Client: Which surface does this nanobody cover? The target is a TusA family sulfurtransferase from Bacillales.

Target sequence: MSEPTVTESVDARGSYCPGPLMELVKTIKSAQVGDVIEILSNDEGSAKDIPVWVKKMKHELVYRKKVNDYWKIAIRKKH

Starting nanobody: QVQLQESGGGLVQAGGSLRLSCAASGNIDSIFVMGWYRQAPGKERELVASIFISGNAIYADSVKGRFTISRDNAKNTVYLQMNSLKPEDTAVYYCAADDFDDFYKLIERSDDADYWGQGTQVTVSS

The two are predicted to dock like this:
């Protein structure tokens, strides 16, 4: 199964918690339902908190993978 | 509705330690971030520490290395271990919490969290 097309990719590398999650939240608010938003982060705390937030807010975690020294995390806006 | 109940405040000599507790009750599934603010007489309320549901923590520079925030999800309780206390730590300490959809209030130190406790006095004598 192929990965979906990313609608917008946000580079939050260099930011610490809560920066990356805040960028994701701002981007989701302006996105359309069905959009796939990717966030890049090298902050380990953010990599843990983003999936928790996504699940509780009933969005979809599309992938969460570590690439070299940072994380790629993609979510699909469901509502 | 969420209720926050602080405990553990008191009088301690400089160099001493105290452990504050904040128990959450009510609609606790909505809470993403909990933390502690403090307000000394004549001063503005300031963020001391906050902790996410994942266990990640943020500290004010003035308390780094001396204070530790922790979370017991089974008890819905957050703790603030305060070591190496100084007279300038004297303040009323308030437990605070934010919901998932506006968690940034505690993070941005806006002093406008979704829920507040009644406060507990910490007094550090020299």

Consultant: It covers two helical stretches of the target, L21 to K29 and G45 to M57, and a loop bearing C17 and P18. Numbering runs sequentially along each chain, without an antibody scheme. Every structure and outcome here reflects a prediction model's view of the interface, and none is a laboratory measurement.

Client: Take the binder edit D101V. In CDR3, D101 rests against the target's M57.

Consultant: The mutant ranks about the same, so the starting design remains the running best. Valine still meets M57, and the binder's Y104 now leans on the target's M22. The aspartate's charge seems dispensable.

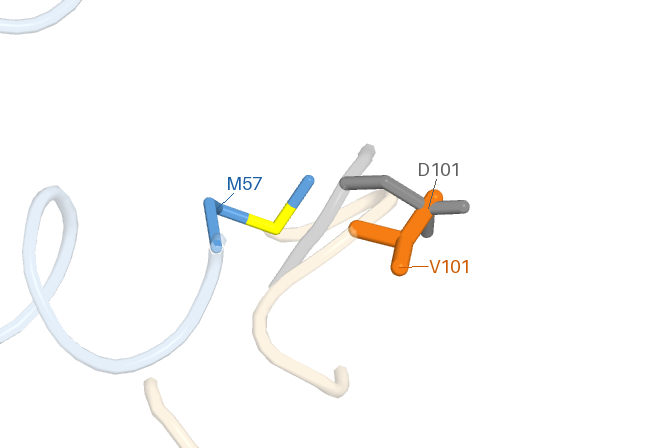
D101V beside the target's M57, with the old side chain gray, the new one orange and target residues blue. Dashes in these pictures mark polar contacts in a single prediction; only those that persist from model to model count as bonds in the text.

Client: What about F32V in CDR1? F32 lies against the target's L21, D49 and W53.

Consultant: It is expected to be a weaker binder, and we keep F32. The model cannot place this mutant reliably. Valine is probably too short to bridge the two helices as the ring does.

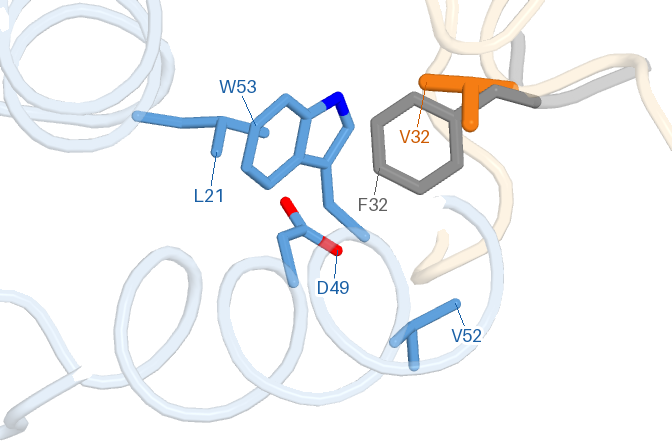
F32V with the target's L21, D49, V52 and W53.

Client: And Y104W in CDR3? The tyrosine only grazes the target's M22 and K29.

Consultant: That edit is predicted to be helpful and joins the running best. Tryptophan settles against the target's M22 and V25, its broader ring likely covering hydrophobic surface that tyrosine hardly reaches.

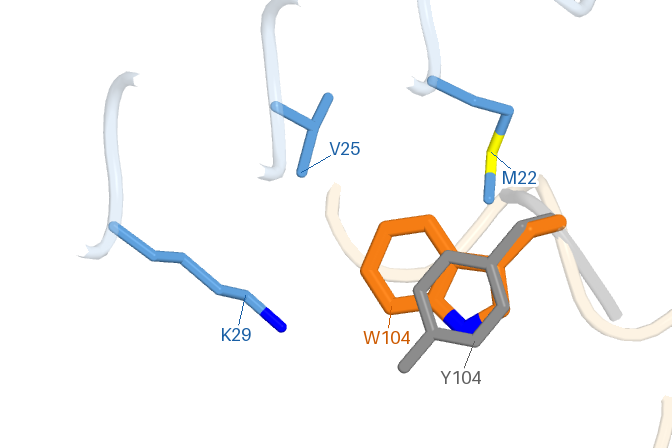
Y104W with the target's M22, V25 and K29.

Client: Also in CDR3, I107 sits on the target's P18. What does I107F do?

Consultant: It ranks better and is carried forward. Phenylalanine keeps the P18 contact, although the binder's F32 loses the target's D49 and its F52 loses P18. Aromatic faces stack well on proline rings, which may explain the gain.

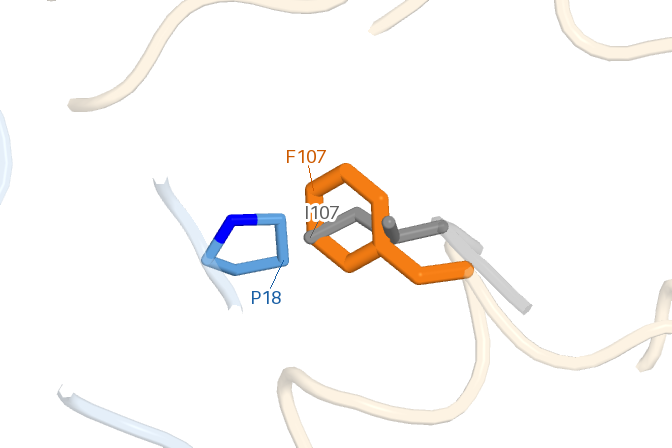
I107F at the target's P18.

Client: With that phenylalanine on P18, how does F107L compare?

Consultant: By the score it is inferior, so F107 stays. Leucine reaches P18 too, but like isoleucine it offers no flat face, which suggests that shape matters beyond greasiness.

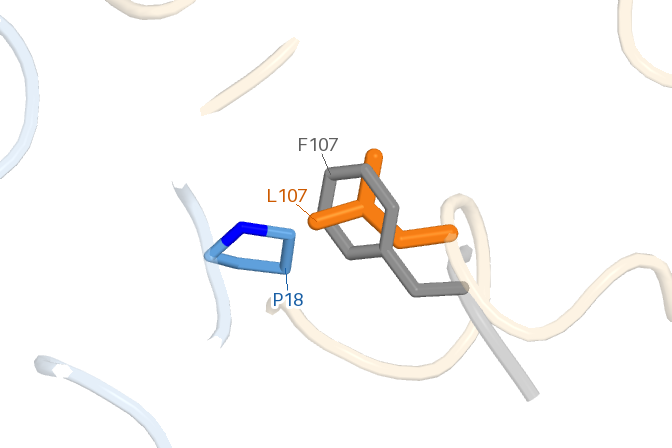
F107L at the target's P18.

Client: W104 contacts the target's M22 and V25. What happens with W104M?

Consultant: The mutant is far less likely to bind, by the model, and we keep tryptophan. Methionine touches both residues and adds the target's K26, but a thin, flexible chain presumably covers the patch less well than a rigid double ring.

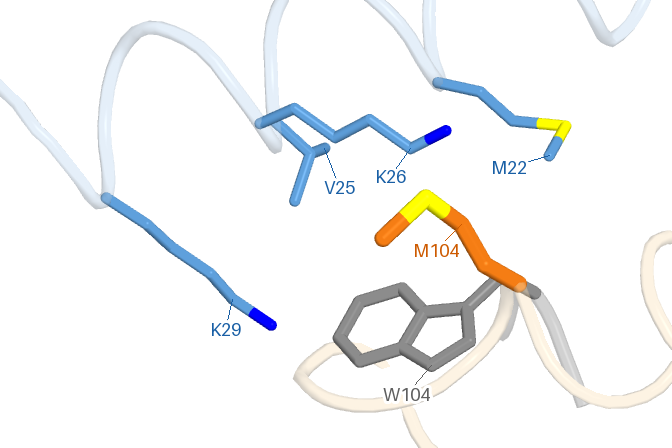
W104M with the target's M22, V25, K26 and K29.

Client: Next is F100W in CDR3. F100 nestles against the target's V52, W53 and K56, with a backbone hydrogen bond to W53.

Consultant: This is predicted to be very harmful, so F100 stays. Tryptophan retains those contacts, while the binder's I53 loses the target's V52. The larger ring may crowd its surroundings, though the contacts hardly explain so large a drop.

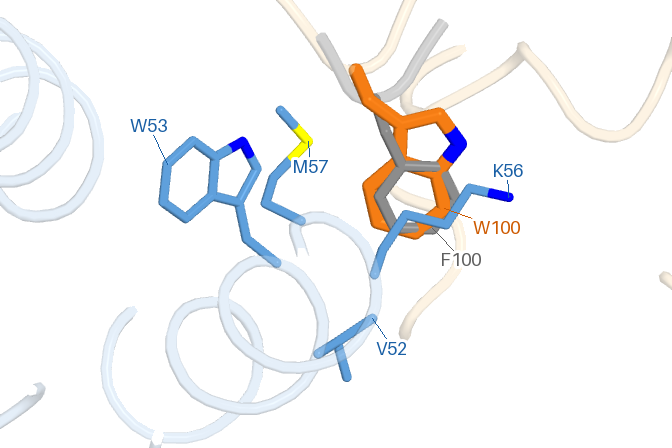
F100W with the target's V52, W53, K56 and M57.

Client: Suppose F107, on the target's P18, is changed by F107R.

Consultant: That ranks far worse and is dropped. Arginine still meets P18, as the binder's F52 and F103 now do, but W104 loses the target's V25. A flexible, charged chain probably suits this nonpolar spot poorly.

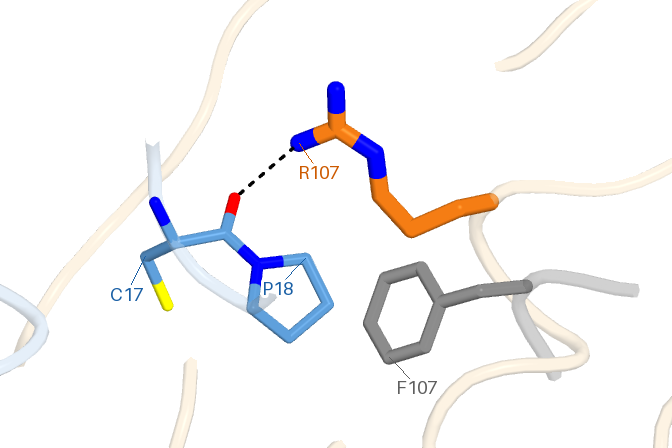
F107R near the target's C17 and P18.

Client: In the running best, F32 touches the target's L21 and W53. How does F32R fare?

Consultant: It is expected to be a much weaker binder, and F32 remains. No dependable binding arrangement emerges. Putting a charge between leucine and tryptophan is plausibly costly, even with the target's D49 nearby.

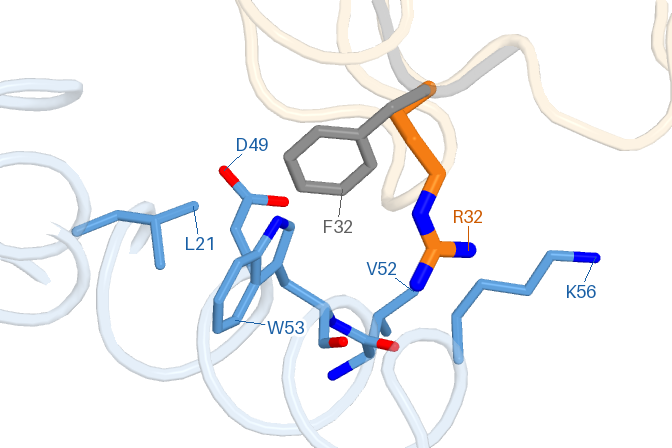
F32R laid onto the earlier design's pose, with the target's L21, D49 and W53.

Client: Consider F32Y, D101E and F103K together. F32 contacts the target's L21 and W53, D101 meets M57, and F103 in CDR3 lies against L21, M22, V25 and W53.

Consultant: The combination is far inferior by the score, and none of it is kept. The model finds no convincing placement. Lysine on F103's hydrophobic patch is a natural suspect, but these edits cannot be judged separately.

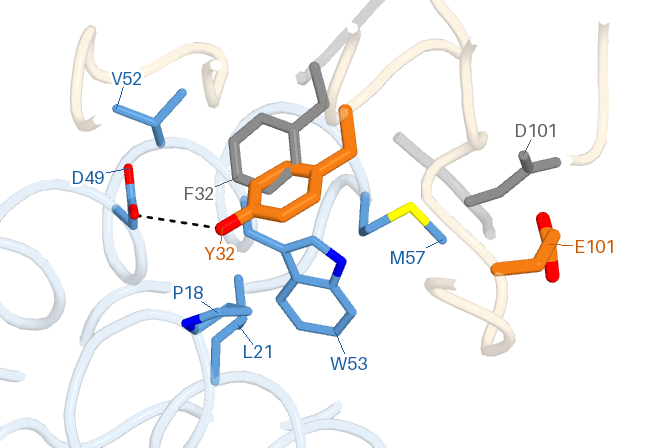
F32Y and D101E with the target's L21, D49, W53 and M57.

Client: What of F100V? F100 has the target's V52, W53 and K56 against it, plus its backbone bond to W53.

Consultant: It ranks worse, so phenylalanine stays. Valine preserves that bond and touches W53, K56 and M57, but loses V52. The binder's F32 picks up V52, and its I53 picks up K56. Since tryptophan also falls short, the site seems sized for phenylalanine.

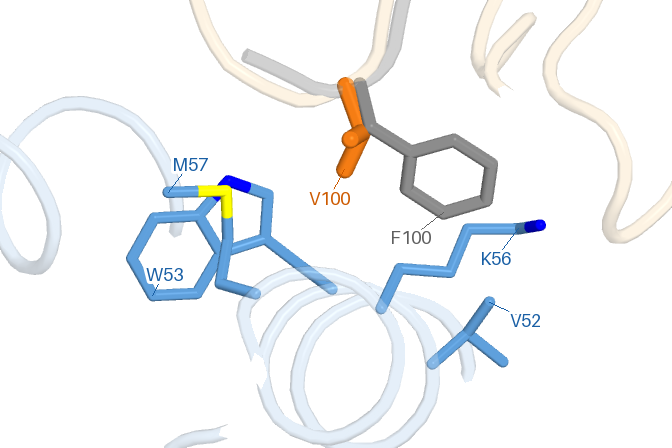
F100V with the target's V52, W53, K56 and M57.

Client: In CDR2, F52 rests on the target's C17 and D49. What is the verdict on F52N?

Consultant: The model considers it much less likely to bind and gives no trustworthy pose, so we keep F52. Small, polar asparagine probably cannot fill the space between the target's loop and helix.

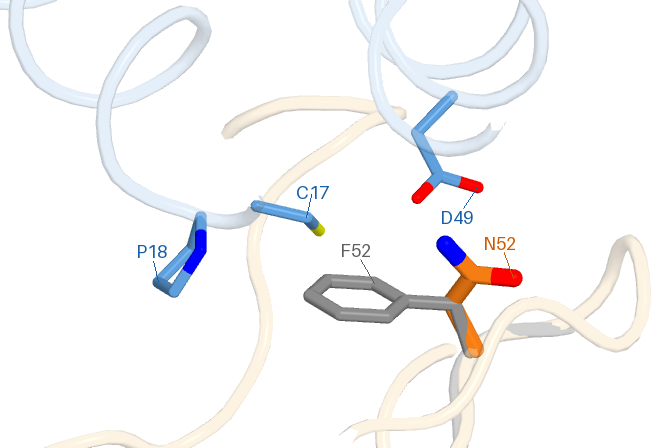
F52N laid onto the earlier design's pose, with the target's C17, P18 and D49.

Client: Now take D29I, F32L and D101N. The binder's D29, in CDR1, brushes the target's K56, while F32 contacts L21 and W53, and D101 contacts M57.

Consultant: Together they are predicted to be very harmful and are discarded. The complex is too uncertain to read. Losing the F32 ring would fit the earlier results, though the other edits may contribute.

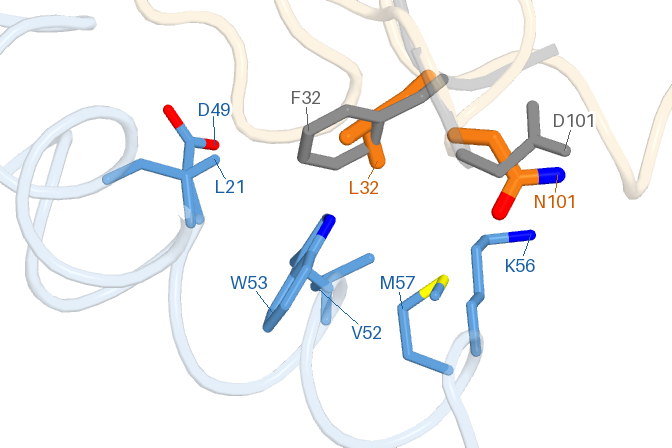
F32L and D101N with the target's L21, W53, K56 and M57.

Client: How about F52H, N56T and I58T, all in CDR2? F52 touches the target's C17 and D49, N56 touches G45 and hydrogen-bonds to D49, and I58 meets C17.

Consultant: This mutant ranks far worse, leaving the running best unchanged. Its placement is unresolved. Making both of C17's partners more polar while altering a hydrogen bond donor may disturb the whole patch, but no single edit can be blamed.

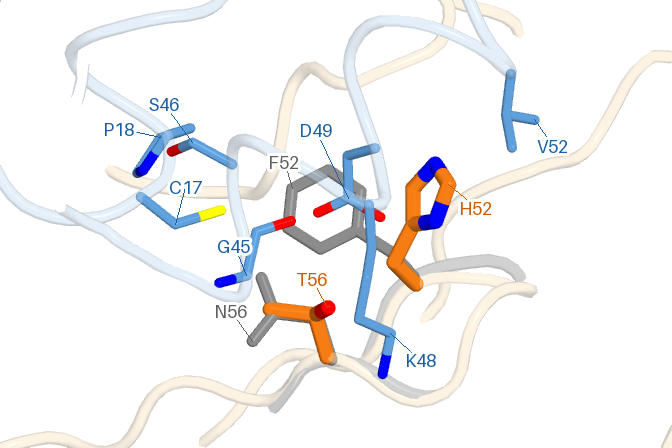
N56T and F52H laid onto the earlier design's pose, with the target's C17, G45 and D49.

Client: S54 in CDR2 forms a hydrogen bond to the target's D49. What does S54T bring?

Consultant: It is expected to be a stronger binder and becomes the running best. Threonine keeps the bond and also fits against the target's K48, D49 and V52. Its extra methyl group likely adds packing without sacrificing the hydroxyl.

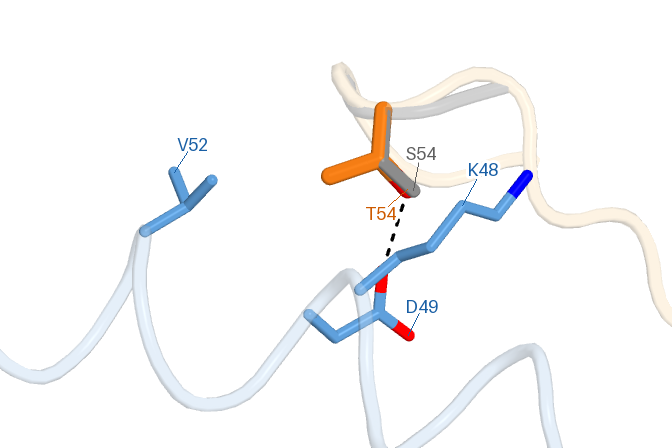
S54T with the target's K48, D49 and V52.

Client: Then there are M34T, I53V and D101A. The binder's M34 has no consistent target contact, its I53 in CDR2 meets the target's V52, and D101 meets M57.

Consultant: The set is superior by the score, and all three carry forward. T34 makes no consistent contact either, V53 only skims V52, and A101 only skims M57. These contacts do not explain the gain, and no edit can take individual credit.

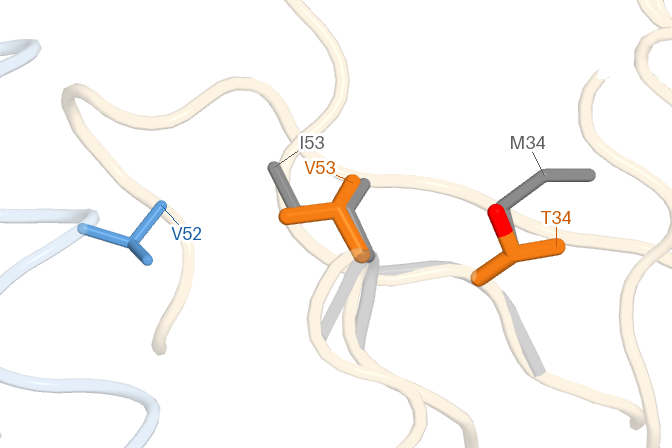
I53V and M34T, with the target's V52.

Client: On this background, W104 reaches the target's M22, V25 and K29. How does W104M do here?

Consultant: It is predicted to be harmful, so W104 stays. Methionine holds M22 and V25 but loses K29. The drop is smaller than before, yet both comparisons suggest a preference for the broad ring.

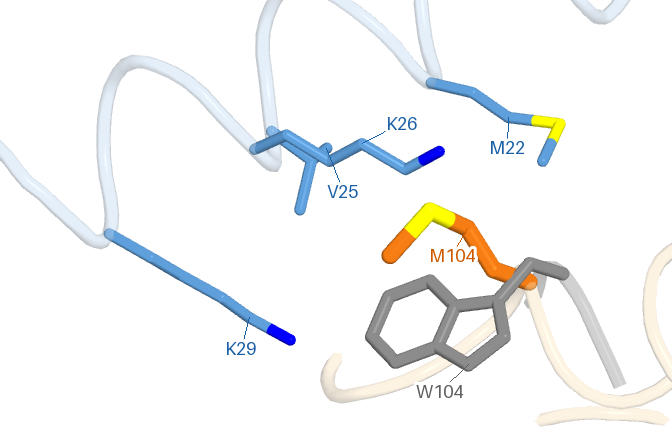
W104M on the updated background, with the target's M22, V25, K26 and K29.

Client: What about I58V, F103W and D114L? I58 touches the target's C17, F103 touches L21, M22, V25 and W53, and D114 in CDR3 has no regular partner.

Consultant: That mutant is less likely to bind, by the model, and is set aside. V58 keeps C17, and L114 has no regular partner either. W103 trades W53 for P18, while the binder's F107 gains M22. Losing the link to the target's second helix might matter, but the edits are not isolated.

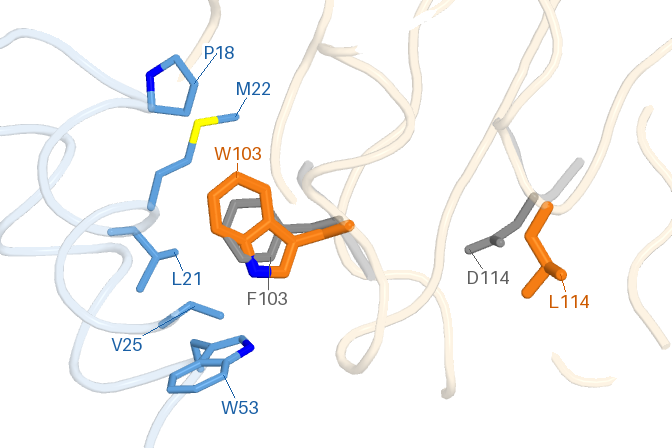
F103W and D114L, with the target's P18, L21, M22, V25 and W53.

Client: And F32I, replacing the ring that touches the target's L21 and W53?

Consultant: It ranks far worse, and we keep F32. Isoleucine retains W53 but loses L21. The binder's F103 loses W53, its N56 gives up packing on D49 and gains C17, and its F52 gains P18. The ring seems to support neighboring contacts in a way that a branched chain cannot.

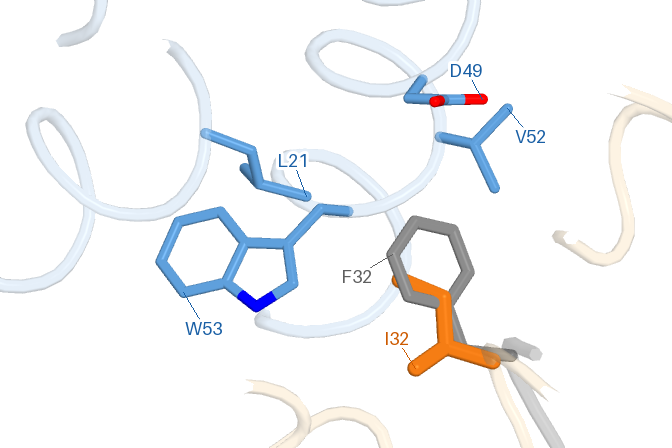
F32I with the target's L21, D49, V52 and W53.

Client: Which design is best overall?

Consultant: The one carrying M34T, I53V, S54T, D101A, Y104W and I107F. It ranks far better than the start, and its interface is confidently predicted.

Final nanobody: QVQLQESGGGLVQAGGSLRLSCAASGNIDSIFVTGWYRQAPGKERELVASIFVTGNAIYADSVKGRFTISRDNAKNTVYLQMNSLKPEDTAVYYCAADDFADFWKLFERSDDADYWGQGTQVTVSS

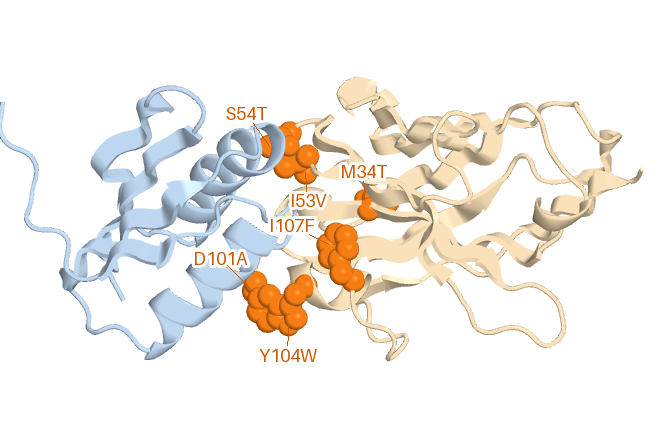
The final complex, with the target pale blue, the binder pale orange and side chains that differ from the start as orange spheres.

Client: So what does this target want from a binder?

Consultant: The predictions favor aromatic rings matched to each site. The binder's F32 and F103 share the target's L21 and W53, with F103 extending to M22 and V25. F100 fits against V52, W53 and K56, W104 spreads over M22, V25 and K29, and F107 covers P18.

In CDR2, they favor F52 beside the target's C17 and D49, and threonine at 54, which both packs and hydrogen-bonds to D49. The best design also keeps N56 bonded to D49, I58 on C17 and a backbone bond from its D29 to the target's K56, though these positions are never edited alone. Binder position 101 seems not to need its charge.

The predictions argue against aliphatic replacements for the rings at binder positions 32, 100, 104 and 107, against arginine at 32 or 107, and against asparagine at 52. Bulk should suit the site, since tryptophan is favored at 104 but disfavored at 100.